Tuning a minibinder against a Bosea acylphosphatase

The target is an acylphosphatase from an unclassified Bosea: MTALRIIVSGVVQGVGYRQWLRERALLAGVAGWVRNRSDGTVEALLAGAPDTLEALVAEARKGPRGARVTDIERREASAADHADPDFPIAPSL

The starting binder has 87 residues: PSLEELFEKLRKRFAPILRAEYNKLKGQGLSAKAIMDRIYEILAPKLIARPEAGYDANDRFYVLNKVVEAYVRREFIAAGEDPDANQ

Here is the predicted structure of the unmutated complex.
Amino acid sequence: MTALRIIVSGVVQGVGYRQWLRERALLAGVAGWVRNRSDGTVEALLAGAPDTLEALVAEARKGPRGARVTDIERREASAADHADPDFPIAPSL
Amino acid sequence: PSLEELFEKLRKRFAPILRAEYNKLKGQGLSAKAIMDRIYEILAPKLIARPEAGYDANDRFYVLNKVVEAYVRREFIAAGEDPDANQ
Repeated sequence: MTALRIIVSGVVQGVGYRQWLRERALLAGVAGWVRNRSDGTVEALLAGAPDTLEALVAEARKGPRGARVTDIERREASAADHADPDFPIAPSL
Repeated sequence: PSLEELFEKLRKRFAPILRAEYNKLKGQGLSAKAIMDRIYEILAPKLIARPEAGYDANDRFYVLNKVVEAYVRREFIAAGEDPDANQ
């Protein structure tokens, strides 16, 4: 079990990206959350087995129809991060 | 308003276009994924031009994807084909 924070850049807000990522995370058994940021990016916390997280990040680079991902920045999860098994769409920042 | 309500609104709104475009594209021998991609491209601008009230763009486009996927998958299965068999 590990945790990873990602920042997804591109055409990723207003295109169904957050709901899509939640669906993929739930299907993979990955806990966490996803939210919009005011800078136009989507941020997510991902918690699960390392190989599962790598597969989910690879899917996140593709995104749903209508999205265009240009970059995914990886960051370590902080001690304050809480991964939820329901993978909610969290309030925007 | 719920995303289930939005699904039914979009399914009803786009039913004639879904049917017509599916039949045309299926007749060209396209895979389920390619048909979904093409129908989404046709429908997305219509959703931009006349968005359903009470929903944000994220919900509308997420649900549009689900409507297109459900329609095409149902039609492939009804024809005895596997919509995921494109390997």

The site spans the target's Q13 to G16 loop, the following helix (Y17 to W20, and E23), strand residue N36 and the P64 to G66 loop. Binder helix 3 lies against the first loop and the helix, while helices 2 and 3 together surround target R65. Every structure and outcome here is a prediction, with no binding measurements behind it. Replacements are always in the binder, and each design is compared with its parent, the best design up to that point.

The first design is D59S+N65S. D59 hydrogen-bonds to target Q19, and binder N65 rests against target R65 and hydrogen-bonds to its backbone. Predicted binding is far weaker, and no reliable complex emerges. Serine may be too short to reach either partner, though the two effects cannot be separated.

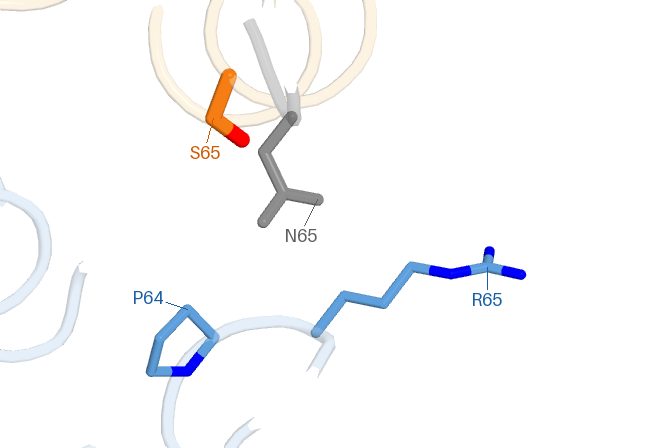
N65S beside target P64 and R65, with the old side chain in gray, the new one in orange and target residues in blue. Only one of the repeated predictions is pictured each time, with dashes for its possible hydrogen bonds; only those that persist from model to model count as bonds in the text.

M36W+D37Q+A57S changes M36, which touches target R65, D37, which forms a salt bridge with it, and A57, which sits against target G14. This design is much less likely to bind, by the model, and its placement is uncertain. Crowding and lost charge pairing around the arginine are plausible causes.

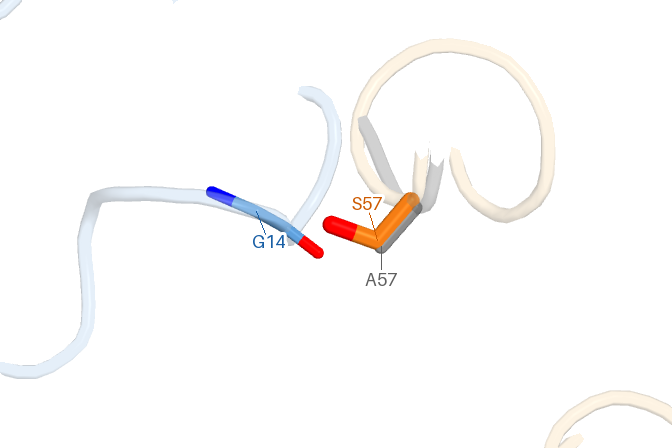
A57S next to target G14, with the variant overlaid on the parent's pose.

In N58H+E69Y, the outgoing N58 hydrogen-bonds to target Q19 and the backbone of G16 and Y17, while E69 pairs with target R65. The design is predicted to bind far more weakly, with no trustworthy contacts to inspect. A histidine ring may fit poorly so near the backbone, and tyrosine cannot supply glutamate's charge.

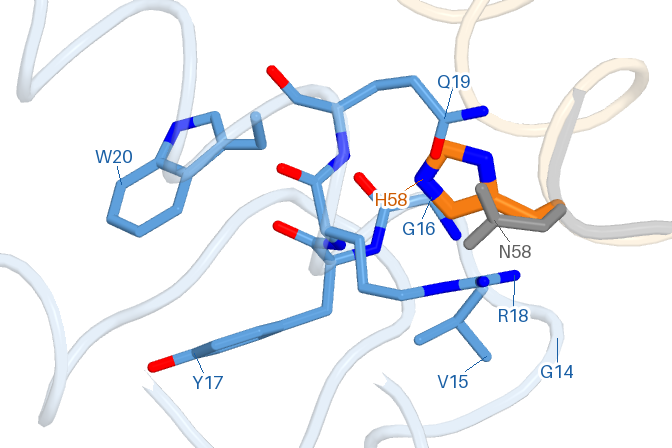
N58H superimposed on the parent's pose, with target G14 through W20.

Y40F+Y62F removes the hydroxyl from two rings. Y40 lies against target R65 and G66 and hydrogen-bonds to the R65 backbone, and Y62 covers target Q19 and W20. Predicted binding is stronger, and this becomes the parent. Both phenylalanines keep the ring contacts, though position 40 loses its hydrogen bond. Binder N58 gains a bond to the target's G14 backbone and gives up those to Y17 and Q19. The rings seem to be what matters, perhaps because they are easier to bury without a hydroxyl.

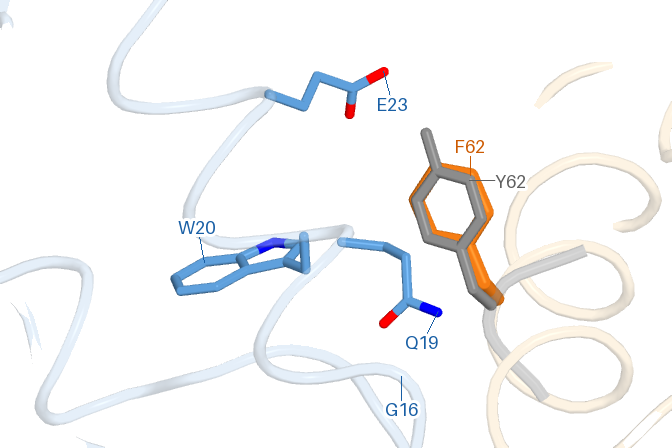
Y62F among target G16, Q19, W20 and E23.

Next comes N58D+F61M. In this parent, N58 hydrogen-bonds to the target backbone from G14 to G16, and F61 touches target V15. The design is predicted to bind more tightly, so both replacements are carried forward. D58 bonds to the backbone of target G16 and Y17 and adds a salt bridge with R18. M61 keeps the V15 contact, and binder F62 now reaches target E23. Backbone NH groups beside an arginine make a classic pocket for a negative charge, so D58 is an appealing explanation, but methionine may also contribute.

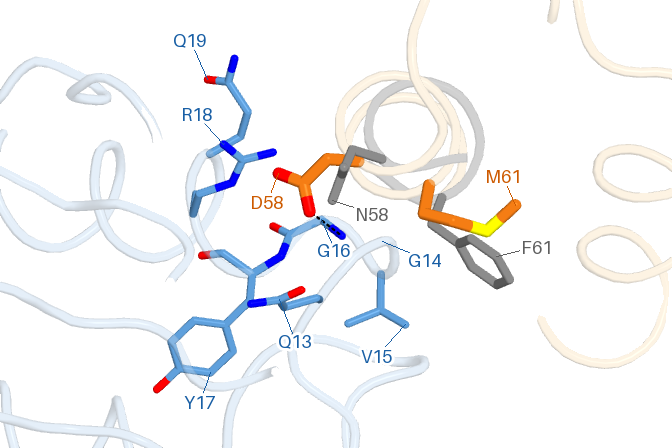
N58D+F61M along target Q13 through Q19.

D58N+D59S replaces the aspartate in that pocket and its neighbor, which hydrogen-bonds to target Q19. Predicted binding is much weaker, and the model cannot settle on a complex. Losing the charge facing target R18 probably hurts. Earlier parents do dock with N58, however, so serine or the combination may share the blame.

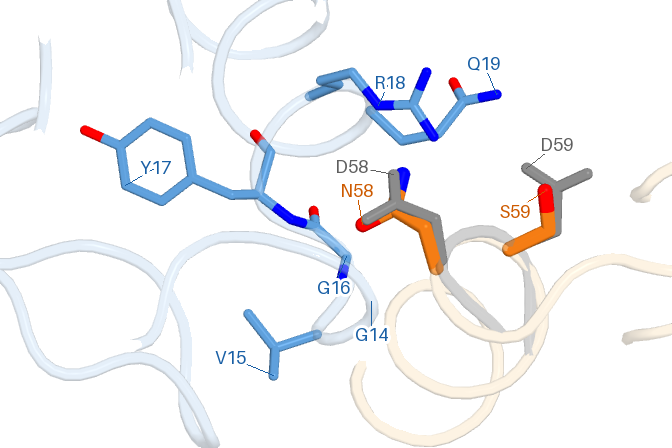
D58N+D59S laid over the parent's pose, near target G14 through Q19.

M36D+D37Q moves an acid along helix 2, replacing the methionine that touches target R65 and the aspartate that pairs with it. By the model, binding is far less likely. D36 makes a salt bridge and a backbone hydrogen bond with R65, and Q37 still touches it. Elsewhere, binder E69 loses its salt bridge, N65 its backbone bond and F40 its contact with target G66. The new pairing appears to come at the expense of the wider network around the arginine.

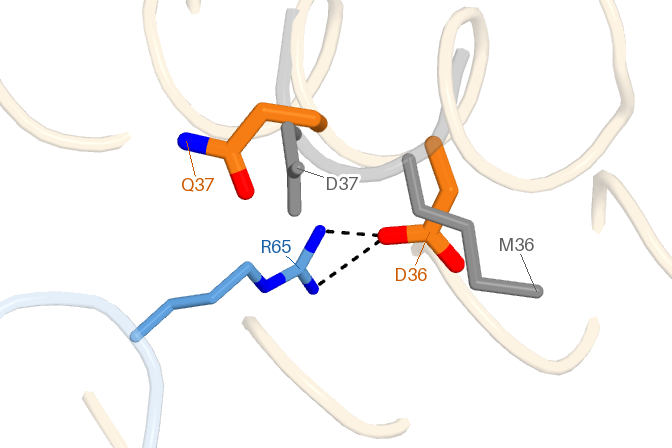
M36D+D37Q around target R65.

M36E+D59N puts a longer acid in place of the methionine against target R65, and an amide in place of the aspartate bonded to target Q19. Predicted binding is about the same, and the parent stays. E36 both lies along R65 and forms a salt bridge with it, while N59 keeps the Q19 bond. The cost of stripping water from glutamate may cancel the benefit of its new pairing, or the two replacements may offset each other.

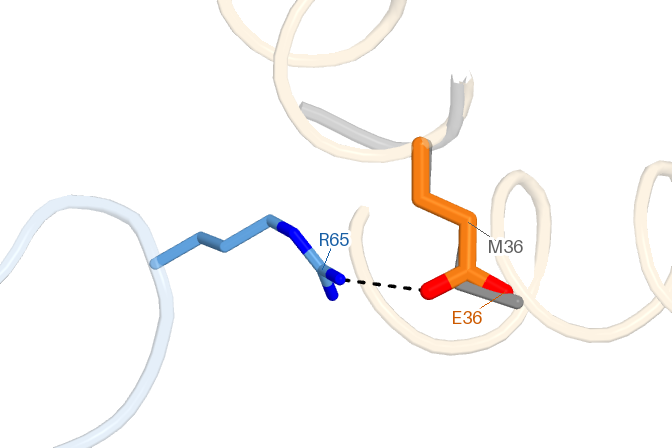
M36E alongside target R65.

In D58V+K66N, the old residues pair with target R18 and E23 respectively, and D58 also bonds to the pocket's backbone. The design is predicted to bind much more weakly and has no dependable bound structure. Valine's side chain cannot accept hydrogen bonds and neither newcomer is charged, which probably accounts for the loss.

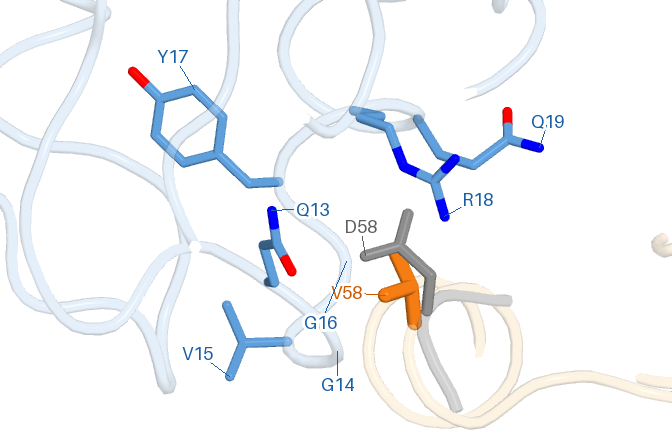
D58V placed on the parent's pose, with target Q13 through Q19.

P45A+Y55W+D59G changes P45 in helix 2 and Y55 in a loop, neither in consistent contact with the target, plus D59, the partner of target Q19. Predicted binding is stronger, making this the new parent. None of the new residues holds a lasting contact. Binder D58 now touches target G14, while F62 leaves target E23 and N65 loses a hydrogen bond to the R65 side chain, keeping its backbone bond. These contacts do not explain the gain. One guess is that removing a proline steadies helix 2, but no design tests that alone.

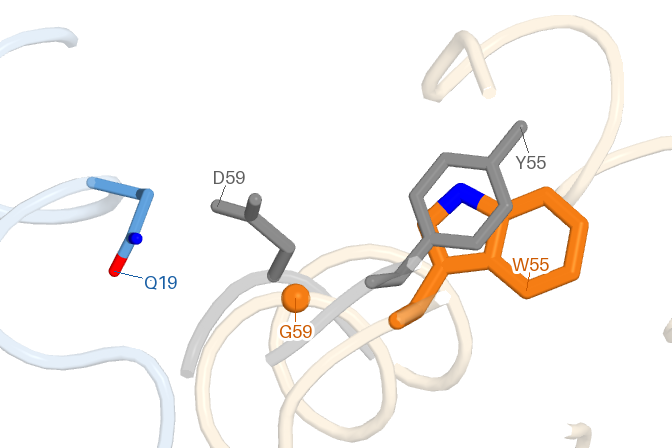
D59G and Y55W, shown with target Q19.

D58Y+F62N+N65E alters the pocket aspartate, the ring over target Q19 and W20, and the asparagine bonded to the backbone of target R65. The model makes this design far less likely to bind and gives it no convincing placement. Tyrosine is probably too large for the pocket, and asparagine offers little of a ring's nonpolar surface.

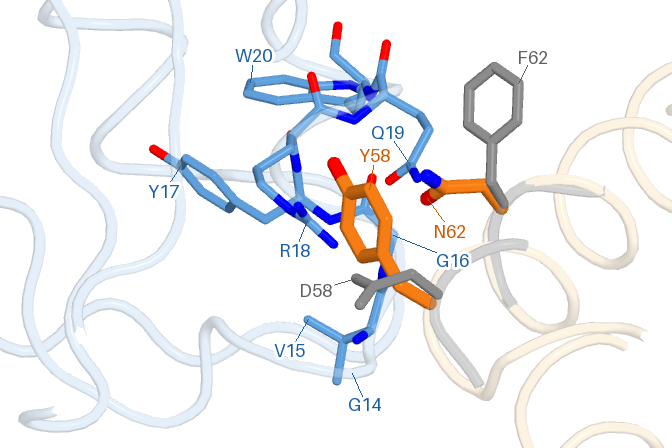
D58Y and F62N overlaid on the parent's pose, facing target G14 through W20.

D37W+F40D+N65Y replaces residues that hold target R65 by a salt bridge, a ring contact and a backbone hydrogen bond, respectively. Predicted binding is far weaker, with the geometry left unresolved. All three change sharply in size or charge, which likely spoils the fit around the arginine.

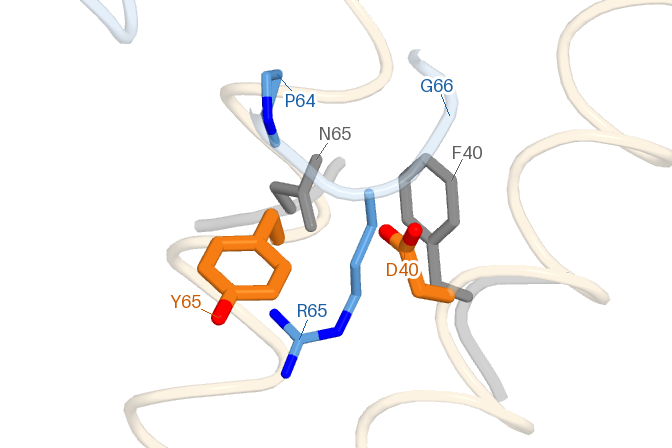
N65Y and F40D on the parent's pose, beside target P64, R65 and G66.

M36A+N65Y shrinks one side chain touching target R65 and enlarges another, the one that bonds to its backbone. The design is predicted to bind much more weakly, and its contacts cannot be read reliably. Alanine may leave a gap, while tyrosine is unlikely to reproduce the small amide's hydrogen bond.

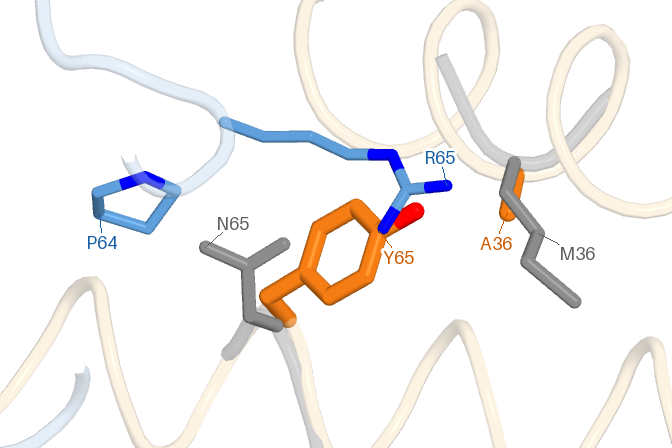
M36A+N65Y superimposed on the parent's pose, near target P64 and R65.

In M36D+F40W+K66V, M36 and F40 start out against target R65, F40 also meets target G66, and binder K66 pairs with target E23. Binding is much less likely, by the model. D36 again forms a salt bridge and a backbone hydrogen bond with R65, and W40 keeps the ring contacts, but V66 has no stable partner. The lost E23 pairing is one suspect. So is D36, since both designs containing it fare badly.

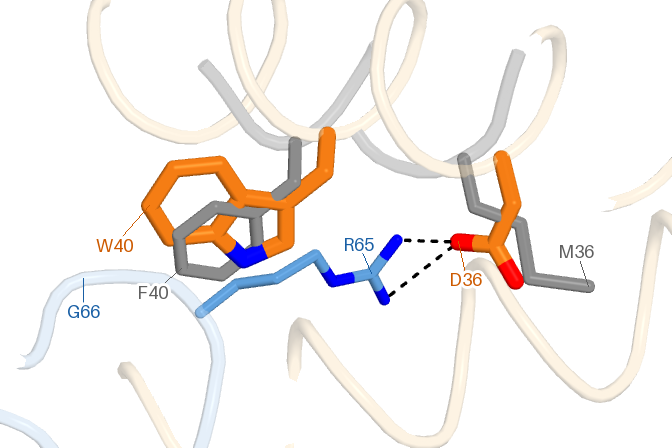
F40W and M36D with target R65 and G66.

N65W+E69I puts hydrophobic side chains where the parent has a backbone hydrogen bond and a salt bridge to target R65. Predicted binding is much weaker, and no clear docking arrangement appears. The arginine probably needs polar partners on this side, although tryptophan's bulk could be enough to disrupt the fit.

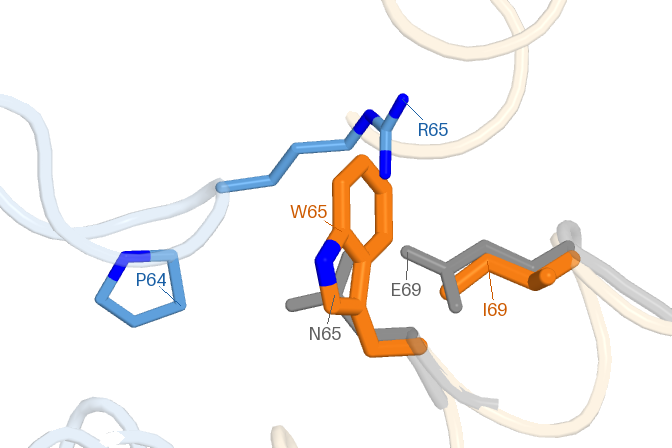
N65W+E69I laid onto the parent's pose, by target P64 and R65.

D37E+D58N+F62M changes the acids paired with target R65 and R18, along with the ring against target Q19 and W20. The design is predicted to bind far more weakly, without a credible complex. Each replacement is chemically modest, but this is the second poor result involving D58N, which suggests that the charge there matters without isolating it.

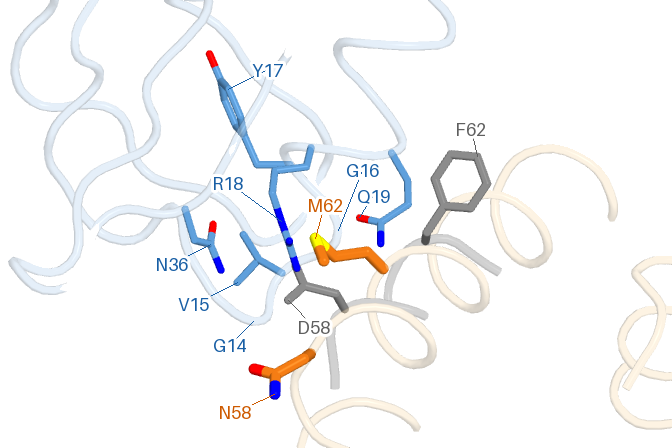
D58N and F62M on the parent's pose, with target G14 through Q19 and N36.

D37N+F40I+D58L replaces the same two acids, partners of target R65 and R18, and the ring lying on target R65 and G66. By the model it is far less likely to bind, and where it would sit is unclear. Leucine would presumably leave the pocket's NH groups unsatisfied, while asparagine removes a charge beside R65.

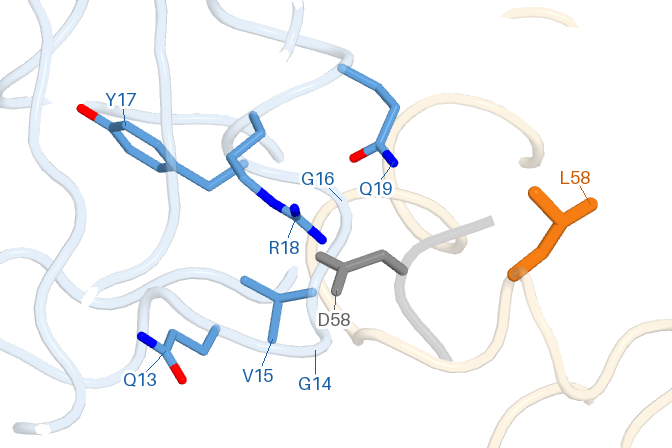
D58L overlaid on the parent's pose, amid target Q13 through Q19.

F40W+K66M enlarges the ring against target R65 and G66 and replaces the lysine paired with target E23. Predicted binding is weaker, so the parent stays. W40 keeps the ring contacts, M66 makes no persistent contact, and binder N65 shifts its hydrogen bond from the backbone of target R65 to its side chain. Either the lost salt bridge or the larger ring could be responsible. The drop is smaller than with M36D+F40W+K66V, consistent with an extra cost from D36 or V66.

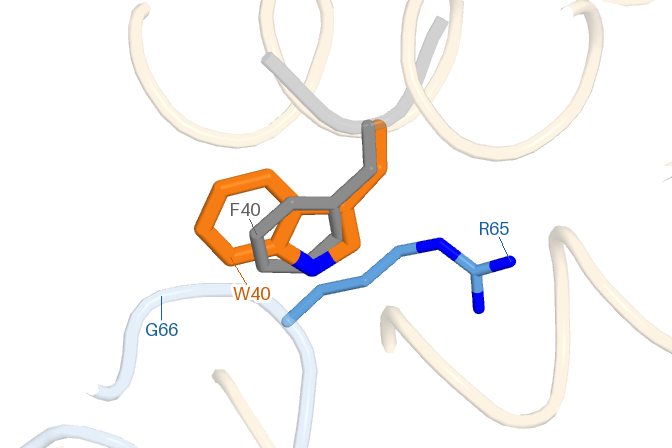
F40W against target R65 and G66.

The best design overall carries Y40F+P45A+Y55W+N58D+D59G+F61M+Y62F. It is predicted to bind much more tightly than the starting binder, and its interface is modelled with confidence.

Its sequence is: PSLEELFEKLRKRFAPILRAEYNKLKGQGLSAKAIMDRIFEILAAKLIARPEAGWDADGRMFVLNKVVEAYVRREFIAAGEDPDANQ

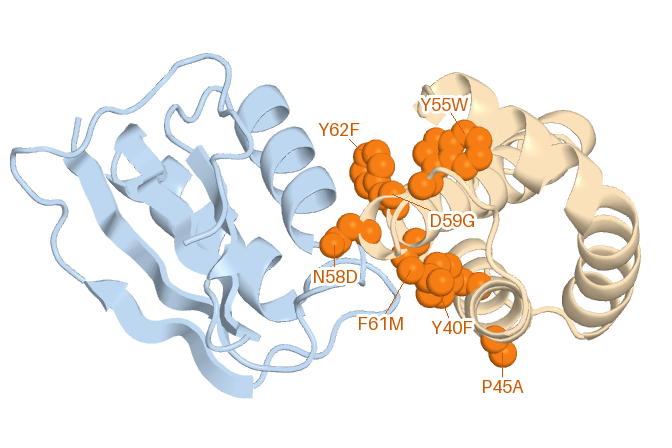
The whole final complex, with the target in pale blue, the binder in pale orange and side chains that differ from the start as orange spheres.

Against this target, the predictions favor a small acid at binder position 58, accepting hydrogen bonds from the target's G14 to G16 backbone and pairing with R18. Nonpolar side chains surround it, with A57 at target G14, M61 at V15 and F62 across Q19 and W20. They also favor enclosing target R65 with the nonpolar surfaces of binder M36 and F40, the acids D37 and E69, and a small amide, N65, for its backbone. A lysine at binder position 66 complements target E23, whereas the hydrogen bonds from binder positions 40 and 59 appear dispensable.

Because every design combines replacements, the things to avoid are less certain individually. The predictions disfavor neutral or bulky residues in place of D58, serine or aromatic rings in place of N65, and removing the charges at binder positions 37, 66 and 69. They also give no reward for simply adding a salt bridge to target R65: the design with glutamate at binder position 36 only breaks even, and both with aspartate there fall far behind.